Interviewer: The target is a DUF4375 domain-containing protein from Hyphomicrobiales.

Target sequence: MGRTRTGKARVAAMFAAALAVGIAMQPAGALALTLKEATTVVDLIEALEPQLGDFAYDDEIAEYWFEEDSYGEGWIAKAGFTAETWNRALGETMRGFMALMPDAEVEATFAGLKQGIEALPQLTEAQKAEALAAIDEEIASFLARRAEGEPFAPIVKPLEDRLRRLTLDEAE

Starting minibinder: MPPRRLLRLLELIFSFSPSSRGARLFSRFRDVLDERERNGEPLTDETFHLVFVEVLEEFREEQ

Backbone model:
């Protein structure tokens, strides 16, 4: 109990920069995403991804991360997030990041996937058409969520290189 | 496009499914690929796309 609190206070001091950013945030509720809040989200992703697994963002994964972290050191809550505000802040940060992706990169990604499926000799033309239609549904969903991210893109812009390293860094 | 970069881009893109279906689909896709690699099967572009279609069909049948 005592040694754990002392050790956590030193680790919490390393996360205190993130907590100080969170303390400067406006009161919770219907608050729009701020740079300090988004920075805290990215700090937490960087700190927690090695132990919680690959980052794949949605509401269920955000809830899972909050819950699993709560059984450990509780860094998300210590940064000032509730489960609800964590889910919102993570989602808005990642939607803003998606809005920053160049259109050409998004189109090349989907073209690459479709071309690979079209080239499969094991599939009939009907099977290919069905798979491509399912992919088009996911493209439409992605584009809608990306459009929702446009208000957050300017806020997330300073974090873009960190987020690209976290999600797309080929060098590891 | 290198397969690992395509994998990371697709993971990010499918994470934004409104129902979290994309995240479950992609998690299953990664599990199947990891199992093949553990069994010593080389990951080719053909295998990558074939597994992706098989997982897509699996999730359509859950409807």
């Amino acid at each position: 109990m005592g040694r754990t609190r002392t050790g956590k206070a030193r680790v919490a001091a390393m996360f205190a920069a993130a907590l100080a950013v969170g303390i400067a945030m406006q009161p919770a509720g219907a608050l729009a995403l701020t740079l300090k809040e988004a920075t805290t989200v990215v700090d937490l992703i960087e700190a927690l991804e090695p132990q919680l697994g690959d980052f794949a963002y949605d509401d269920e994964i955000a809830e899972y991360w909050f819950e699993e972290d709560s059984y450990g050191e509780g860094w998300i809550a210590k940064a000032g997030f509730t489960a609800e505000t964590w889910n919102r802040a993570l989602g808005e940060t990642m939607r803003g990041f998606m809005a920053l992706m160049p259109d050409a990169e998004v189109e090349a990604t989907f073209a690459g996937l479709k071309q690979g499926i079209e080239a499969l000799p094991q599939l009939t033309e009907a099977q290919k058409a069905e798979a491509l239609a399912a992919i088009d549904e996911e493209i439409a969903s992605f584009l809608a969520r990306r459009a929702e991210g446009e208000p957050f893109a300017p806020i997330v812009k300073p974090l873009e290189d960190r987020l690209r390293r976290l999600t797309l860094d080929e060098a590891e | 496009m290198p397969p690992r970069r395509l994998l990371r881009l697709l993971e990010l893109i499918f994470s934004f499914s409104p129902s979290s279906r994309g995240a479950r689909l992609f998690s299953r896709f990664r599990d199947v690929l990891d199992e093949r690699e553990r069994n010593g099967e080389p990951l080719t572009d053909e295998t990558f796309h074939l597994v992706f279609v098989e997982v897509l069909e699996e999730f359509r049948e859950e409807q």

Designer: All the structures and binding effects here are computer predictions, not measurements.

Interviewer: Could L50M, in the binder's third helix, weaken the interaction with the target?

Designer: Unlikely; predicted binding stays similar. Leucine rests against target L120 and Q122, and methionine keeps those contacts while reaching L123. One flexible hydrophobic side chain seems to serve about as well as the other. The starting design remains the running best.

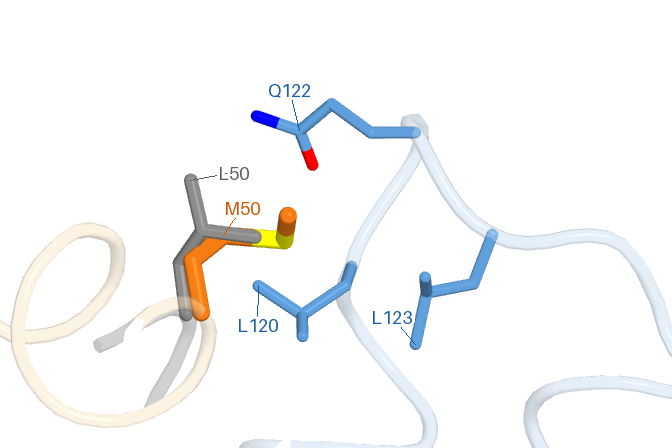
L50M beside target L120, Q122 and L123, with the old side chain gray, the new one orange and the target's residues blue. In every panel, a dashed line is a polar contact in that particular model; a bond that most other predictions lack is treated as absent in the text.

Interviewer: Is L12S, in the first helix, harmful or helpful to the complex?

Designer: Harmful, in the prediction. Leucine lies against target F97, M98 and T167, whereas serine only grazes T167 and L168. A small polar side chain probably leaves that greasy patch poorly covered. Binder F16 also loses contact with target R145, and L12 stays.

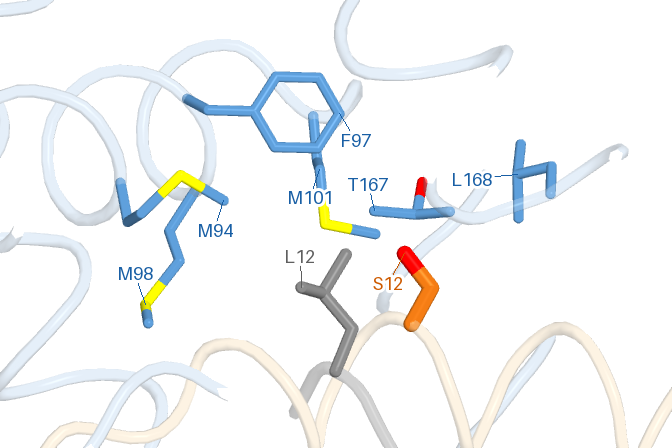
L12S with target residues including F97, M98, T167 and L168.

Interviewer: How does R21I, in the second helix, alter the way the binder recognises the target?

Designer: Predicted recognition is essentially unchanged. Arginine only brushes target E138, and isoleucine makes no lasting contact. Despite the opposite charges, that pairing apparently contributes little. The running best keeps R21.

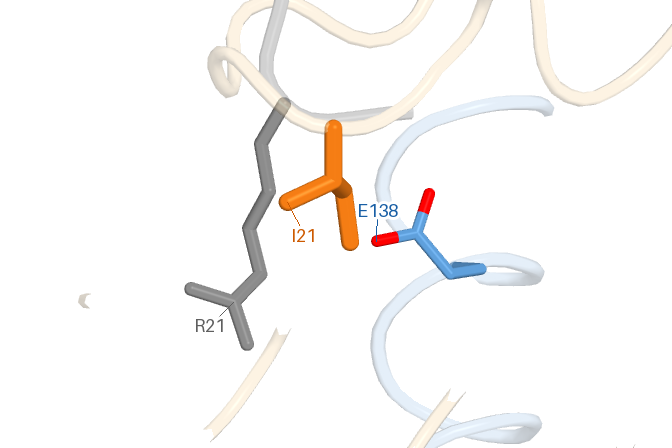
R21I near target E138.

Interviewer: Would dropping F14H, in the first helix, mean missing a better binder?

Designer: No, drop it; predicted binding declines sharply. Phenylalanine sits against target E138, but with histidine the complex cannot be modelled reliably, so there are no new contacts to compare. The site may need a larger, less polar ring, though that is only an inference.

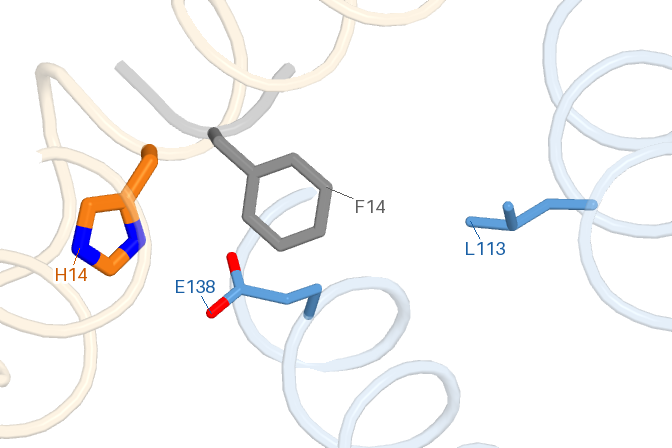
F14H with target L113 and E138.

Interviewer: If L6V were adopted in that same helix, would it be worth keeping?

Designer: No, predicted binding declines. Both side chains just skim target T109, so the direct contacts explain little, although binder I13 loses its own contact with T109. Valine branches close to the backbone and suits helices less well than leucine, which might unsettle this stretch. L6 stays.

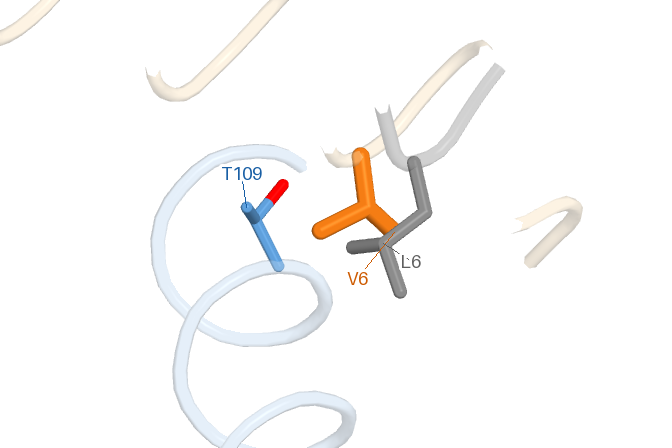
L6V beside target T109.

Interviewer: Suppose E11D were present, also in the first helix. Would this become a poorer binder?

Designer: Yes, a much poorer one by prediction. Glutamate leans against target A56, close to the like-charged D54. Aspartate yields no trustworthy placement of the binder, so the cause is uncertain. It retains the negative charge but has less reach and is a weaker helix former; either difference could matter. E11 stays.

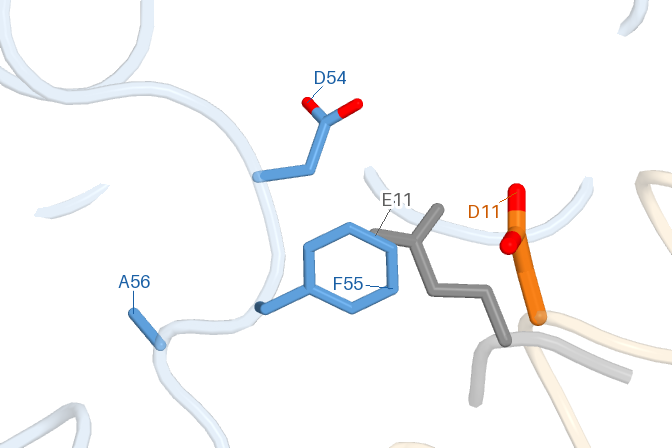
E11D with target D54, F55 and A56.

Interviewer: Could I13F, further along that helix, weaken the interaction?

Designer: Unlikely; it is predicted to strengthen it. Isoleucine contacts target T109, F110 and F142. Phenylalanine keeps these and extends to M101 and V106, while binder L10 gains contact with target F110. The larger ring appears to fill a hydrophobic pocket that isoleucine only partly occupies. I13F joins the running best.

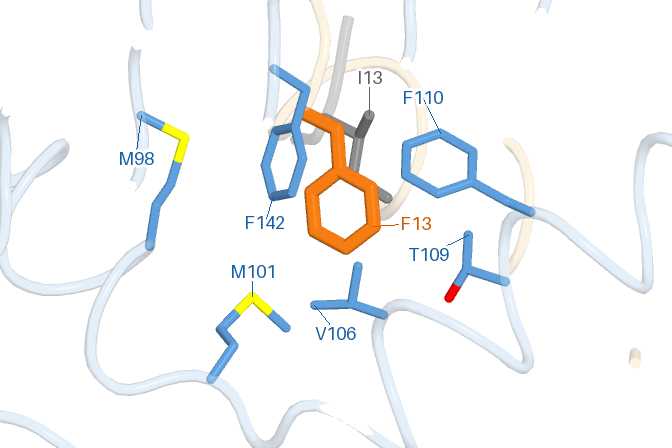
I13F among target M98, M101, V106, T109, F110 and F142.

Interviewer: Is F13Q harmful or helpful to that new complex?

Designer: Harmful, according to the prediction. Glutamine still reaches target T109, F110 and F142, touches M98 and makes a hydrogen bond to T109, but it gives up M101 and V106. The hydrogen bond probably cannot repay the cost of placing a polar amide where the ring fits. F13 stays.

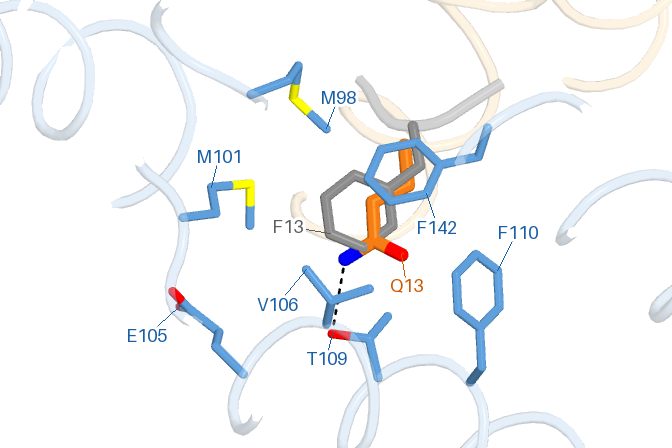
F13Q with target residues including M98, M101, V106, T109, F110 and F142.

Interviewer: How does F13V+F16Q, both in the first helix, alter recognition?

Designer: Predicted recognition worsens. Valine retains only target F110 and F142. Glutamine at binder position 16 touches target M98, F142 and R145, but loses phenylalanine's contacts with Y57 and M94, along with the backbone hydrogen bond to R145. Both mutations remove aromatic bulk, and their effects cannot be separated. Neither is carried forward.

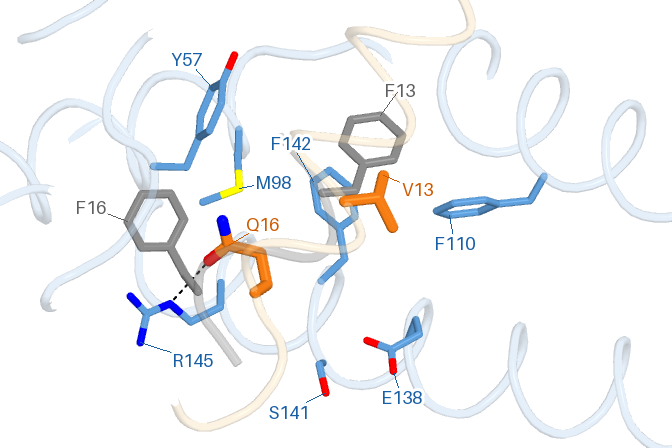
F13V+F16Q with target residues including Y57, M98, F110, F142 and R145.

Interviewer: Would dropping S19N, in the loop after the first helix, mean missing a better binder?

Designer: Yes, keep it; it is predicted to bind better. Serine has no consistent target contact, and asparagine merely brushes target E60. However, binder S20 gains a hydrogen bond to target D58, and binder R8 gains one to the backbone of target T167. The benefit may be indirect, through the shape of the loop. The running best now carries I13F+S19N.

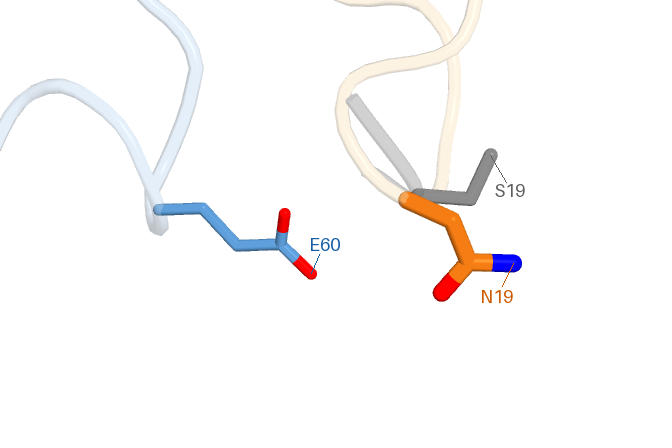
S19N near target E60, with the old binder laid onto the new pose.

Interviewer: If S15H+R60K were adopted, in the first and third helices, would the pair be worth keeping?

Designer: No, predicted binding declines. Histidine touches target A56 as serine does, and lysine preserves arginine's salt bridge to target E130. The losses lie elsewhere: binder F14, S20 and R30 part from target F110, D58 and D54, respectively. The mutated residues' own contacts don't explain the decline, and neither mutation is kept.

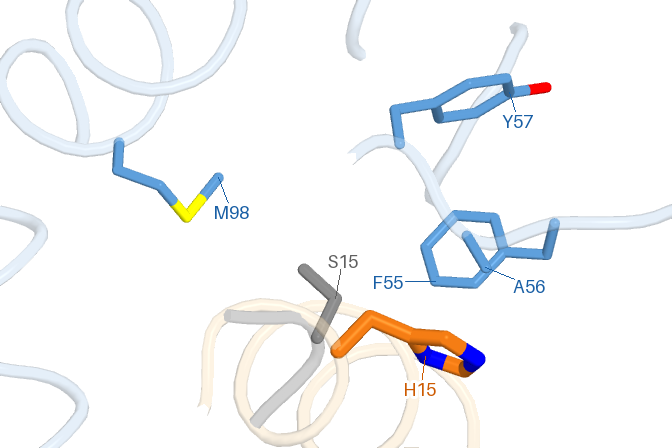
S15H with target F55, A56, Y57 and M98.

Interviewer: Suppose R8K+P18G were present, in the first helix and the following loop. Would this become a poorer binder?

Designer: No, a better one in the prediction. Lysine trades arginine's hydrogen bond to the backbone of target T167 for contact with L168. Proline grazes target S141, whereas glycine lies lightly against D59 and R145. The binder also shifts, bringing its M1, L6 and L12 against target A108, G112 and L168, while losing contacts that include L12 with target F97. A more flexible loop might let the helix settle differently, but neither mutation can claim the credit alone. Both enter the running best.

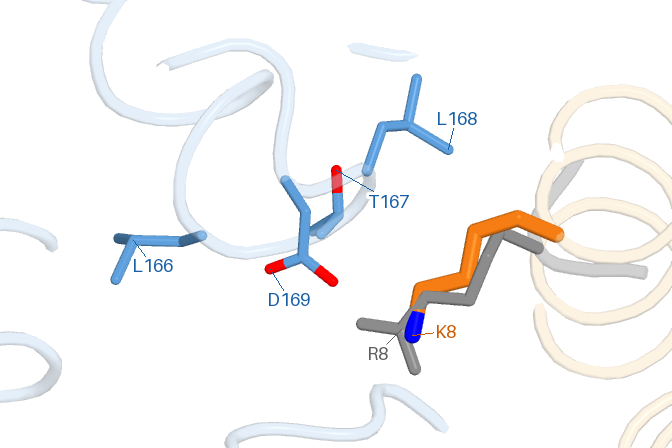
R8K with target L166, T167, L168 and D169.

Interviewer: Could F16N+L50W weaken the interaction?

Designer: Yes, it likely weakens it greatly. Binder F16 now spans target Y57, R95, M98, F142, R145 and R146. Asparagine holds only M98 and loses the backbone hydrogen bond to R145. Tryptophan makes fuller contact with target Q122 than leucine does. Removing the ring at position 16 looks the likelier cause, though the pair cannot establish that. The running best is unchanged.

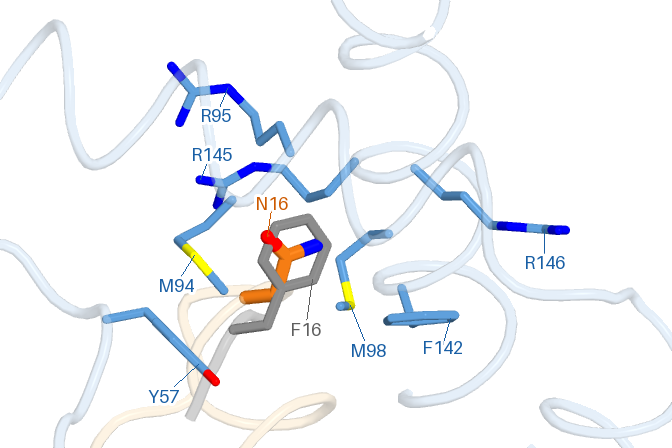
F16N with target residues including Y57, R95, M98, F142, R145 and R146.

Interviewer: Is F14Y+S27Y, in the first and second helices, harmful or helpful?

Designer: Harmful, as modelled. Tyrosine at binder position 14 keeps target E138 but loses L113, perhaps because its hydroxyl changes how the ring sits. Binder S27 has no regular partner, while tyrosine there meets target D54 and A56 and forms hydrogen bonds to the backbone of F55 and A56. Meanwhile, binder L6 and L10 lose target G112 and F110. The blame cannot be divided, and both mutations are left out.

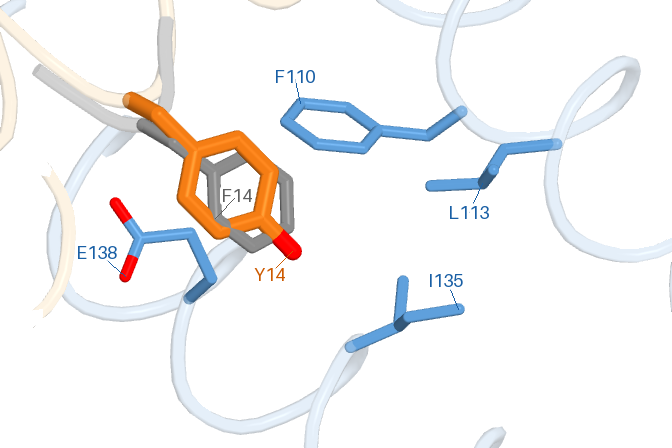
F14Y with target F110, L113, I135 and E138.

Interviewer: How does F16S alter recognition?

Designer: Predicted recognition worsens markedly. Serine keeps target Y57 and the backbone hydrogen bond to R145, but loses the ring's packing against R95, M98, F142, R145 and R146. The binder shifts, and its M1 and L6 leave target A108 and G112. As a lone mutation, this points to F16 as an anchor, probably because a broad ring covers both hydrophobic residues and the carbon-rich stems of arginines. F16 stays.

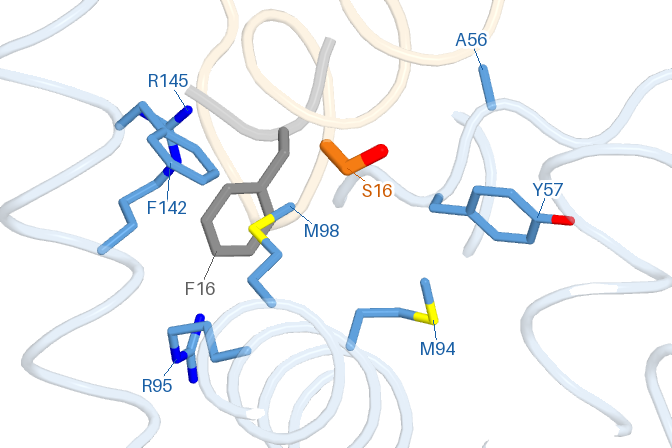
F16S with target residues including Y57, R95, M98, F142 and R145.

Interviewer: Would dropping A23R+H49Y, in the second and third helices, mean missing a better binder?

Designer: No, drop it; predicted binding declines. Alanine has no stable target contact, while arginine touches target A56 and I61 and forms salt bridges with D58 and E60. Tyrosine extends histidine's contact with target L120 to L113, G116 and I117. Yet binder M1, L6 and S17 lose target A108, G112 and E138. The added bulk may gain local contacts at the expense of the first helix's fit, though neither mutation is isolated.

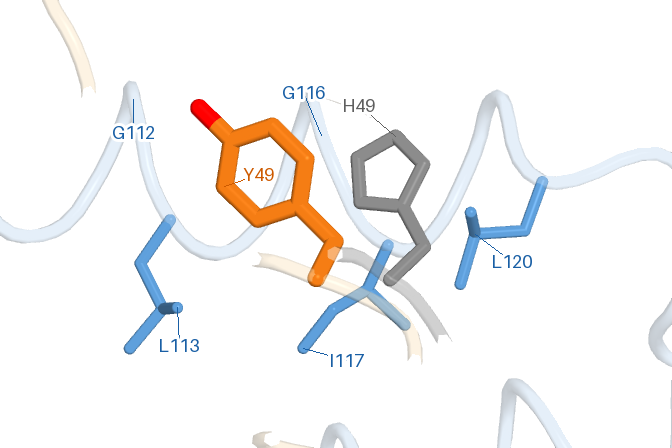
H49Y with target G112, L113, G116, I117 and L120, the old binder laid onto the new pose.

Interviewer: If S27Y were adopted alone, would it be worth keeping?

Designer: No, predicted binding falls steeply. Where serine has no partner, tyrosine makes a hydrogen bond to target D58, but binder L6, L9 and F14 lose target G112, E105 and L113. Both designs containing Y27 fare worse and lose first-helix contacts, suggesting that its bulk disturbs how that helix sits. It also means F14Y need not be the culprit in the earlier pair. S27 stays.

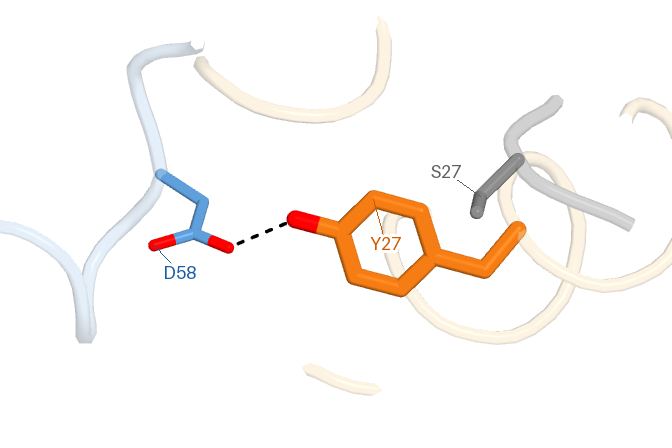
S27Y near target D58, with the old binder laid onto the new pose.

Interviewer: Which design comes out best overall?

Designer: The one carrying R8K+I13F+P18G+S19N. It is predicted to bind far better than the start, and its interface is modelled with confidence.

Final sequence: MPPRRLLKLLELFFSFSGNSRGARLFSRFRDVLDERERNGEPLTDETFHLVFVEVLEEFREEQ

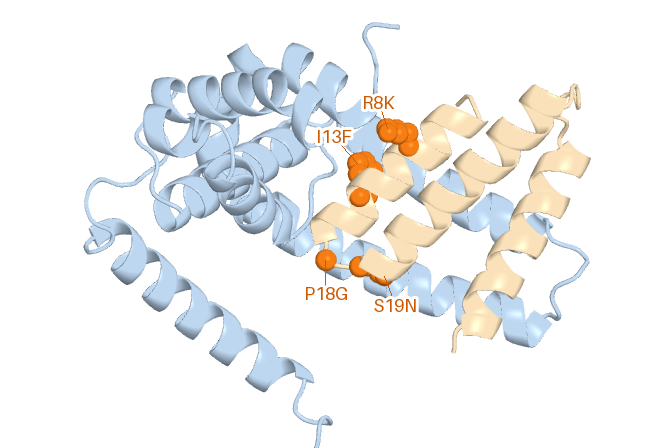
The whole final complex, with the target pale blue, the binder pale orange and side chains that differ from the start as orange spheres.

Interviewer: What does this target want from a binder?

Designer: The predictions favor a first helix with a broad hydrophobic face. Binder F13 fills the pocket around target M101, V106, F110 and F142, and F16 covers the patch around Y57, M98 and R145; both sites suit a large aromatic ring. Leucines at binder positions 6, 9, 10 and 12 extend that face, with phenylalanine preferred at 14 and glutamate at 11.

Around this core, binder R5 forms salt bridges with target E105 and E170, while S17 and N19 make hydrogen bonds to target E138. Lysine at 8 and glycine at 18 are favored as a pair. In the third helix, binder H49, F52 and V53 gather around target L120. Positions 21 and 50 seem more forgiving.

The predictions argue against small or polar replacements at binder positions 12, 13 and 16, histidine at 14, shortening L6 or E11, and tyrosine at 27. They favor preserving the fit of the first helix over adding hydrogen bonds or salt bridges at its edges.